# Interface variants of a minibinder against a bacterial SAM-dependent methyltransferase

The target was a bacterial SAM-dependent methyltransferase.

Target sequence: MKLKEIVPWGRSFCEYRDMFLLTDDDLQRRILGCGDGPAAFNAELTETGGSVVSVDPVYRFSADEIHSGVDDARSQIVSEVTKNVENYIWDSIRDVDHLVETRMAAMELFFNDFEQGKSSGRYVEASLPELPFENNVFDLALCSHFLFLYSDHVSLEQHILSMKELCRVAREVRVYPLVTLDGKRSPHIEPVVSDLRSDGFDVSFENVRYRFQKGAEEMIVVA

Starting binder sequence: SEMVKKNIAEMRKKLQDIFNIYKESGDYSKFLEDAMDLGKEYVRAGKLTEKVAFAAILKFYFELV

Structure prediction before any mutation:
Amino acid sequence: MKLKEIVPWGRSFCEYRDMFLLTDDDLQRRILGCGDGPAAFNAELTETGGSVVSVDPVYRFSADEIHSGVDDARSQIVSEVTKNVENYIWDSIRDVDHLVETRMAAMELFFNDFEQGKSSGRYVEASLPELPFENNVFDLALCSHFLFLYSDHVSLEQHILSMKELCRVAREVRVYPLVTLDGKRSPHIEPVVSDLRSDGFDVSFENVRYRFQKGAEEMIVVA
Amino acid sequence: SEMVKKNIAEMRKKLQDIFNIYKESGDYSKFLEDAMDLGKEYVRAGKLTEKVAFAAILKFYFELV
């Protein structure tokens, strides 16, 4: 599966709930969104009074610059999805039109919130494996579509460093998905789990409600 | 228009070279730093406006991540 076929557009709040099995109790915690890009999660959770910080290297750009990049990529991404409809599960997202509608609505919420949120510290330019936070600042960290997804070129060592950094800053870590771009289970999962367990972490796997990328049915939970 | 498309295509090839430096580490912050430096070179050379150069970098990034 090509990167464009994953459709890296900003995901909605509802997609985050299904990807990470977020409960009402989870939404009351201090949350880190790692690799959120132009997702709506921060904006929508903040609107309900939640506590969330998002990190992504893309936050070095302005809202207008990010918006322009999304607009420039739109027709190509729609074309690739339309040519490859068989590569997706059309359940949580019913079809290509629903995909575009849902993701554009989510990113609009992000664009309207981003500059104010950045000035108040809710969006921070940073990337794994080094985050600019003290130990245990967060109760829950959510890592979407970065770790394990790029196992074909990001090394095992970098996966271990990144997982340990997430565990340093948050009491609980959730990572989704656990498959590579090709939809195969990442070969880094077992070595990372072994390393974390040898350090005393509890590691479990959960089947999630979200269905879109074929094979992307699990998250890892580390506490 | 056609010259702008050619300059974007040329820059994308160089963006791929920059990405290849950082892909094993996953250091996308450093990738974006170097990518922006490249974009500014194209702006100083009069080949692209800043808006077009940064949009092309972001398009590449969103196709990557």

All structures and binding effects were computed rather than measured, and they may be mistaken.

## 1. Y28I/V65I

In the starting binder, Y28 on helix 2 lay against target F146, and the terminal V65 made a backbone hydrogen bond to target Y150. Compared with the start, the binder carrying Y28I/V65I showed a predicted loss of affinity. It could not be placed reliably on the target, so no contacts explained the loss, and both swaps were dropped.

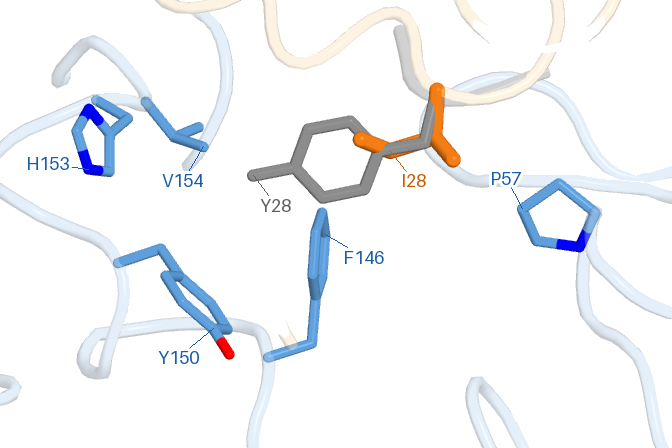
Y28I near target F146, Y150 and H153, with the old side chain gray, the new one orange and target residues blue. These views use one predicted model apiece and draw its polar contacts as dashes; the text counts only contacts that most of the models share.

## 2. S29I/E33D

On binder helix 2, S29 only grazed target P57, E125 and S127, and E33 scarcely reached target R60. When S29I/E33D was set against the running best, its modelled binding was far superior, and it became the running best. I29 nestled against target P57, E125, A126 and S127 and made a backbone hydrogen bond to R60, with which D33 formed a salt bridge. Binder Y28 also gained contact with target P57. Fuller nonpolar packing and a better-placed carboxylate may both have helped.

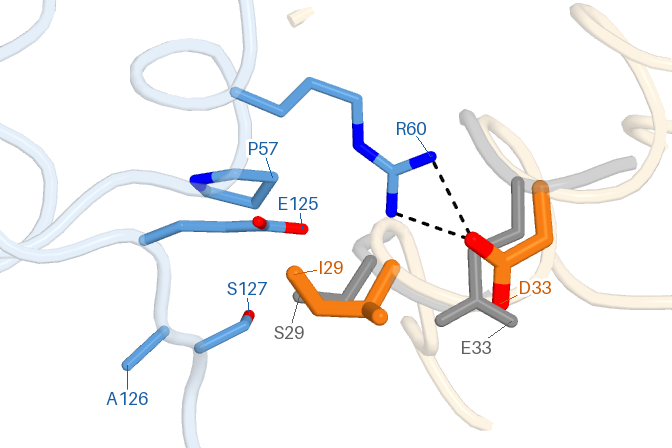
S29I and E33D beside target P57, R60, E125, A126 and S127.

## 3. L32F/Y61R

Binder L32 on helix 2 sat against target P57, R60 and F61, while Y61 on helix 3 hydrogen-bonded to target D56 and touched V58. The computed verdict on L32F/Y61R was an impaired binder. F32 additionally reached target V58, but R61 found no stable partner. Binder F62 lost target V58, and V65 lost its bond to target Y150. Removing the tyrosine may have loosened the end of helix 3, although F32 could also have contributed.

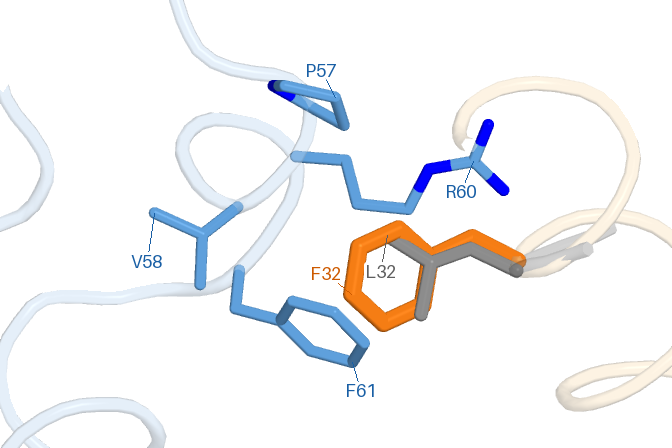
L32F among target P57, V58, R60 and F61.

## 4. K23V/L32F

This design paired the same swap of L32, beside target P57, R60 and F61, with one of K23, which touched target H153 from helix 1. Relative to the running best, K23V/L32F lost predicted affinity. Both new residues kept the old partners and binder V65 gained packing against target Y150, but binder Y61 lost its hydrogen bond to target D56. A bulkier residue at position 32 may have disturbed that nearby bond.

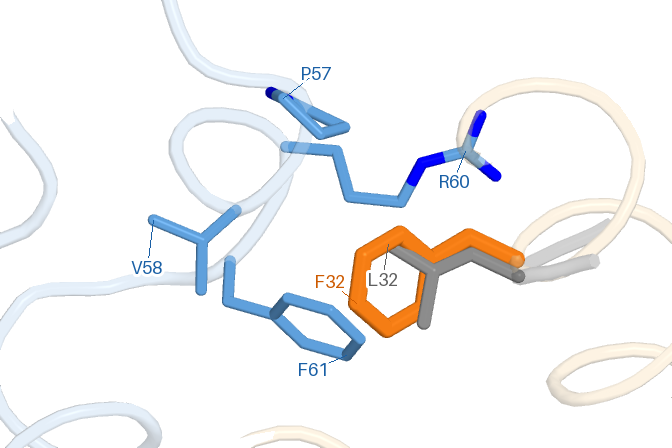
L32F with target P57, V58, R60 and F61.

## 5. L32Y/F60L

Binder L32 occupied the target's P57, R60 and F61 patch, and F60 on helix 3 rested on target M1. The expected binding of L32Y/F60L was far inferior to that of the running best. Y32 kept the same neighbours, but L60 made no lasting contact and binder F62 parted from target V58. Crowding at position 32, the lost M1 contact, or both could have been responsible.

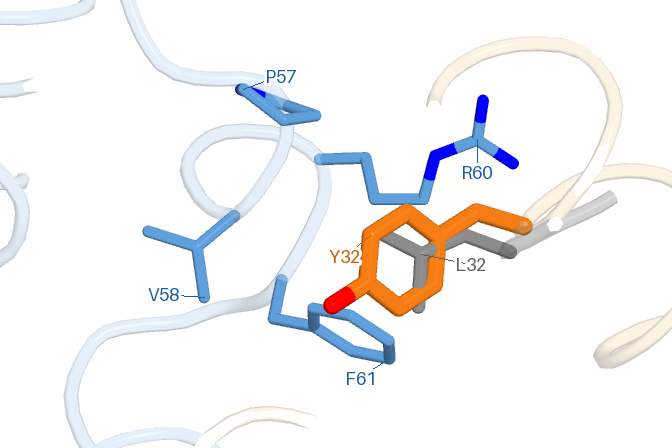
L32Y facing target P57, V58, R60 and F61.

## 6. K23A/L64N

Binder K23 leaned on target H153, and L64, at the end of helix 3, made a backbone hydrogen bond to target Y150. The prediction for K23A/L64N was an improved binder, and both swaps were carried forward. A23 still met H153, suggesting that the long lysine was unnecessary there, whereas N64 only brushed Y150. These contacts did not explain the gain.

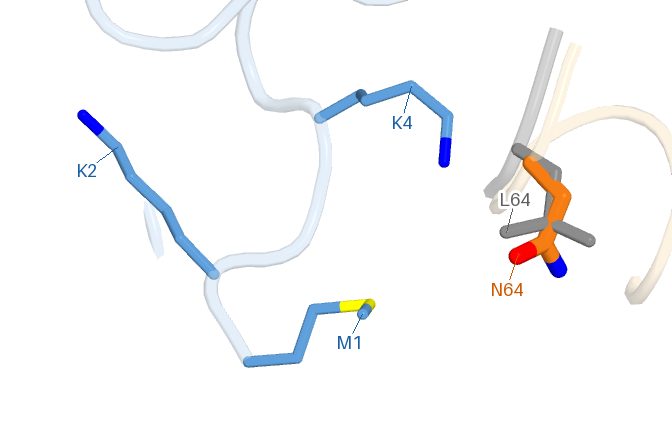
L64N near target M1, K2 and K4.

## 7. L32H/Y61L

Binder L32 covered target P57, R60 and F61, while Y61 bonded to target D56 and lay over P57 and V58. Against the new running best, the binder carrying L32H/Y61L showed a large computed loss of affinity. No dependable bound arrangement emerged. A polar ring at position 32 and the loss of the phenol at 61 plausibly weakened adjoining parts of the interface.

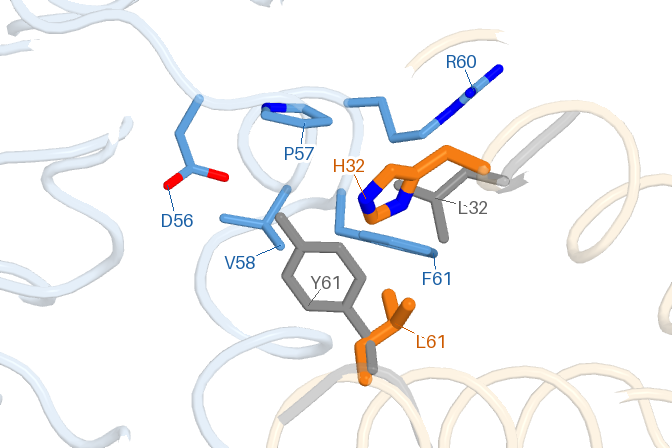
L32H and Y61L around target D56, P57, V58, R60 and F61.

## 8. S25T/Y61L

Binder S25 on helix 1 touched target Q158, and Y61 engaged target D56, P57 and V58. Set against the running best, S25T/Y61L was inferior in modelled binding. T25 retained Q158, but L61 kept only V58, and the backbone bond to target R60 passed from binder I29 to L32. Leucine has no hydroxyl to offer D56, which made Y61L the likelier cause.

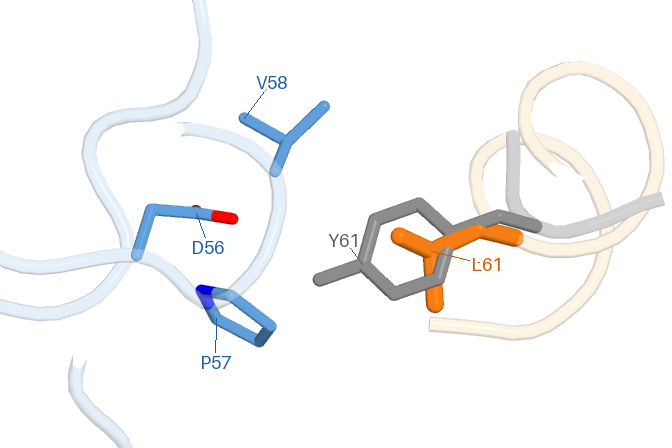
Y61L beside target D56, P57 and V58.

## 9. M36F/V65I

Binder M36 on helix 2 lay along target R60 and F61, and V65 made its backbone bond to target Y150. M36F/V65I was predicted to be a roughly equivalent binder and was not retained. Both positions kept their contacts. The backbone bond to target R60 again moved to L32, while binder L58 and K59 lost target E65 and D72, respectively. The apparent tolerance of I65 pointed to Y28I as the more probable liability in design 1.

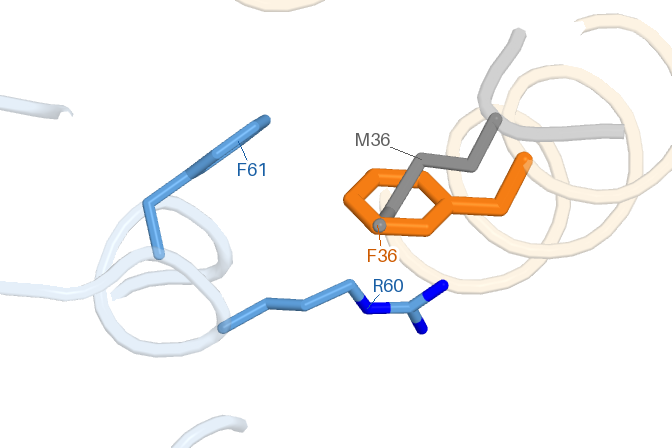
M36F next to target R60 and F61.

## 10. I29W/F62Y

Binder I29 fitted against target P57 and E125 to S127 and bonded to R60, while F62 on helix 3 contacted target V58, I66, G69 and V70. Compared with the running best, I29W/F62Y showed a steep fall in predicted affinity. Its placement on the target was uncertain. Tryptophan may have been too large for a site that accepted isoleucine, and the added hydroxyl at 62 may have suited its nonpolar surroundings poorly.

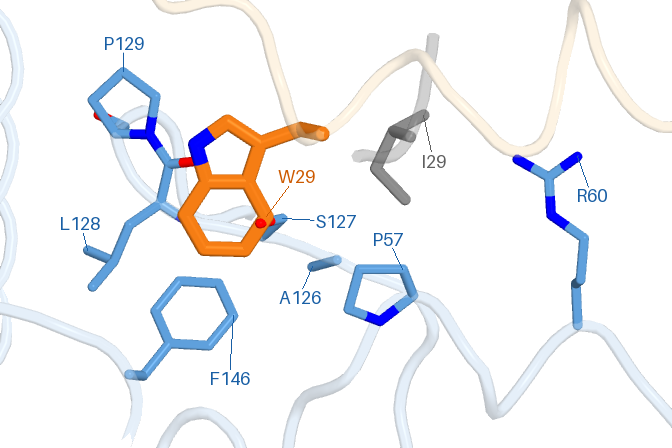
I29W, laid onto the earlier design's pose, near target P57, R60, A126, S127 and L128.

## 11. M36R/E63G

Binder M36 rested on target R60 and F61, whereas E63 on helix 3 only skimmed target L3, K4 and Q76. The computed binding of M36R/E63G proved far inferior to that of the running best. R36 hardly reached R60, and G63 had no persistent contact. Binder S25 lost target Q158 and F62 lost target G69, although A55 gained target S68. Repulsion between the arginines and destabilization of the helix by glycine were both plausible causes.

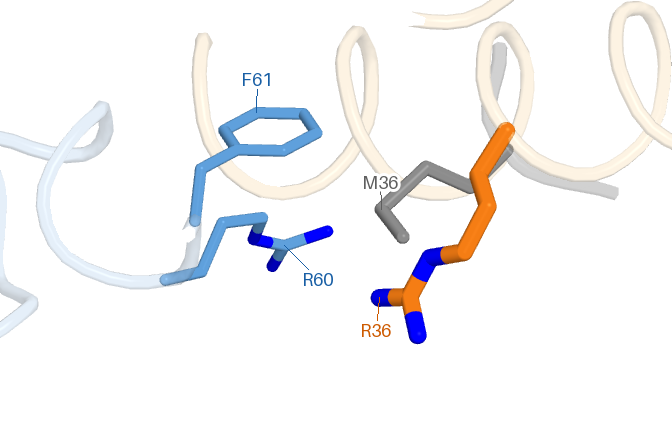
M36R opposite target R60 and F61.

## 12. S25T/N64F

Binder S25 contacted target Q158, and N64 lay at the fringe of target Y150. The predicted verdict on S25T/N64F was an approximately equivalent binder, leaving the running best unchanged. T25 kept Q158, F64 settled against target L3 and K4, and binder E63 gained packing against target Q76. Extra contact at this edge apparently counted for little.

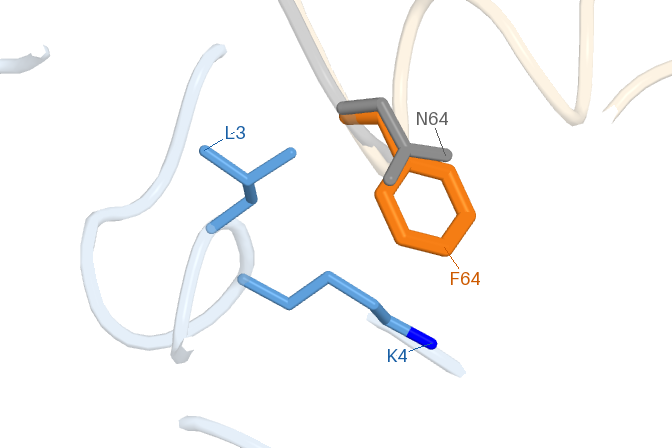
N64F beside target L3 and K4.

## 13. S25K/F54R

Binder S25 touched target Q158, while F54 on helix 3 made only glancing contact with target F61 and E65. The binder carrying S25K/F54R showed a predicted gain in affinity over the running best and replaced it. K25 stayed against Q158, and R54 formed a salt bridge with E65. Binder Y28 gained a hydrogen bond to target H153, and L32 took over the backbone bond to target R60, while K59 lost target D72 and F62 lost target I66. The new charge pair was a likely contributor, though neither swap was tested alone.

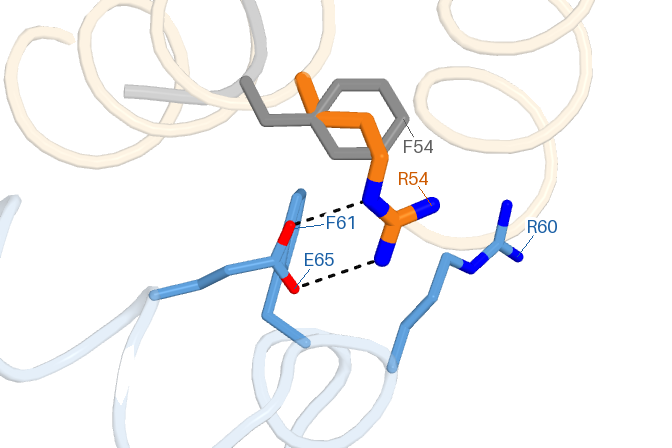
F54R near target R60, F61 and E65.

## 14. L32I/V65M

Binder L32 touched target P57, R60 and F61, with a backbone bond to R60, and V65 bonded to target Y150. Set against the running best, L32I/V65M had inferior expected binding. M65 kept its bond and added packing against target F146 and Y150. However, I32 lost F61 and the backbone bond, and binder M36 lost target R60. Branching close to the backbone may have fitted this patch less well than the shape of leucine.

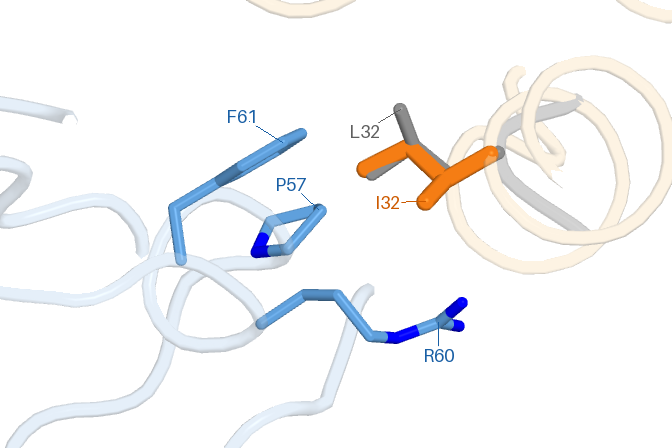
L32I among target P57, R60 and F61.

## 15. M36Y/R54M

Binder M36 lay against target R60 and F61, and R54 paired with target E65. The computed verdict on M36Y/R54M was a severely impaired binder. Y36 held no steady contact, and M54 merely brushed F61 and E65. The backbone bond to target R60 returned to I29, and binder K59 and F62 regained target D72 and I66. Losing both the salt bridge and the methionine packing probably outweighed those recoveries.

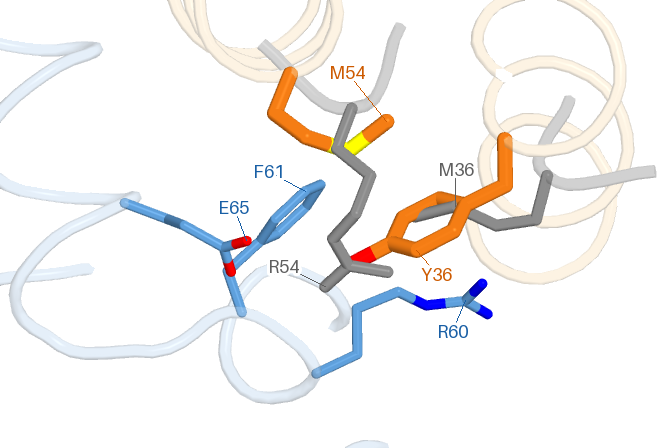
R54M and M36Y near target R60, F61 and E65.

## What the target favored in a binder

The best design overall was design 13, which carried K23A/S25K/S29I/E33D/F54R/L64N. It had a confidently modelled interface and was predicted to bind far better than the start.

Final binder sequence: SEMVKKNIAEMRKKLQDIFNIYAEKGDYIKFLDDAMDLGKEYVRAGKLTEKVARAAILKFYFENV

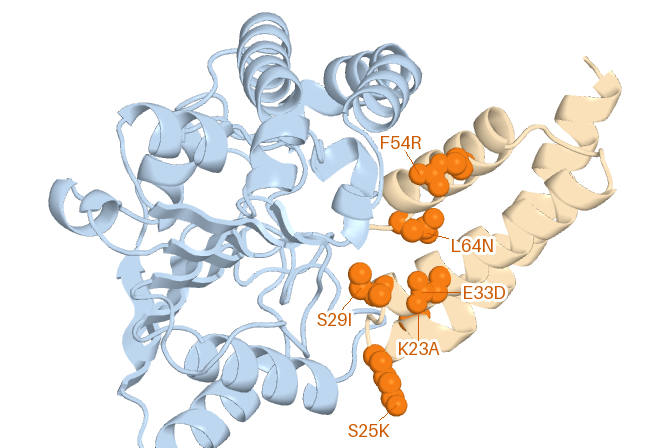
The whole final complex, with the target pale blue, the binder pale orange and side chains that differ from the start as orange spheres.

Because swaps came in pairs, preferences at single positions remained inferences. On binder helix 2, the predictions favored tyrosine at 28 against target F146 and H153, a medium-sized hydrophobe at 29 beside target P57 and A126, and leucine at 32. They also favored aspartate at 33 to pair with target R60, and methionine or phenylalanine at 36. On helix 3, they favored arginine at 54 for target E65, tyrosine at 61 for target D56, and phenylalanine at 62 against target V58 and G69. Binder E24 and V65 supplied backbone hydrogen bonds to target S155 and Y150, while positions 23, 25 and 64 accepted varied side chains.

The predictions disfavored designs with rings or isoleucine at 32, arginine or tyrosine at 36, or a replacement for Y28 or Y61. Tryptophan at 29, methionine at 54, leucine at 60, tyrosine at 62 and glycine at 63 each appeared only in designs with much weaker predicted binding.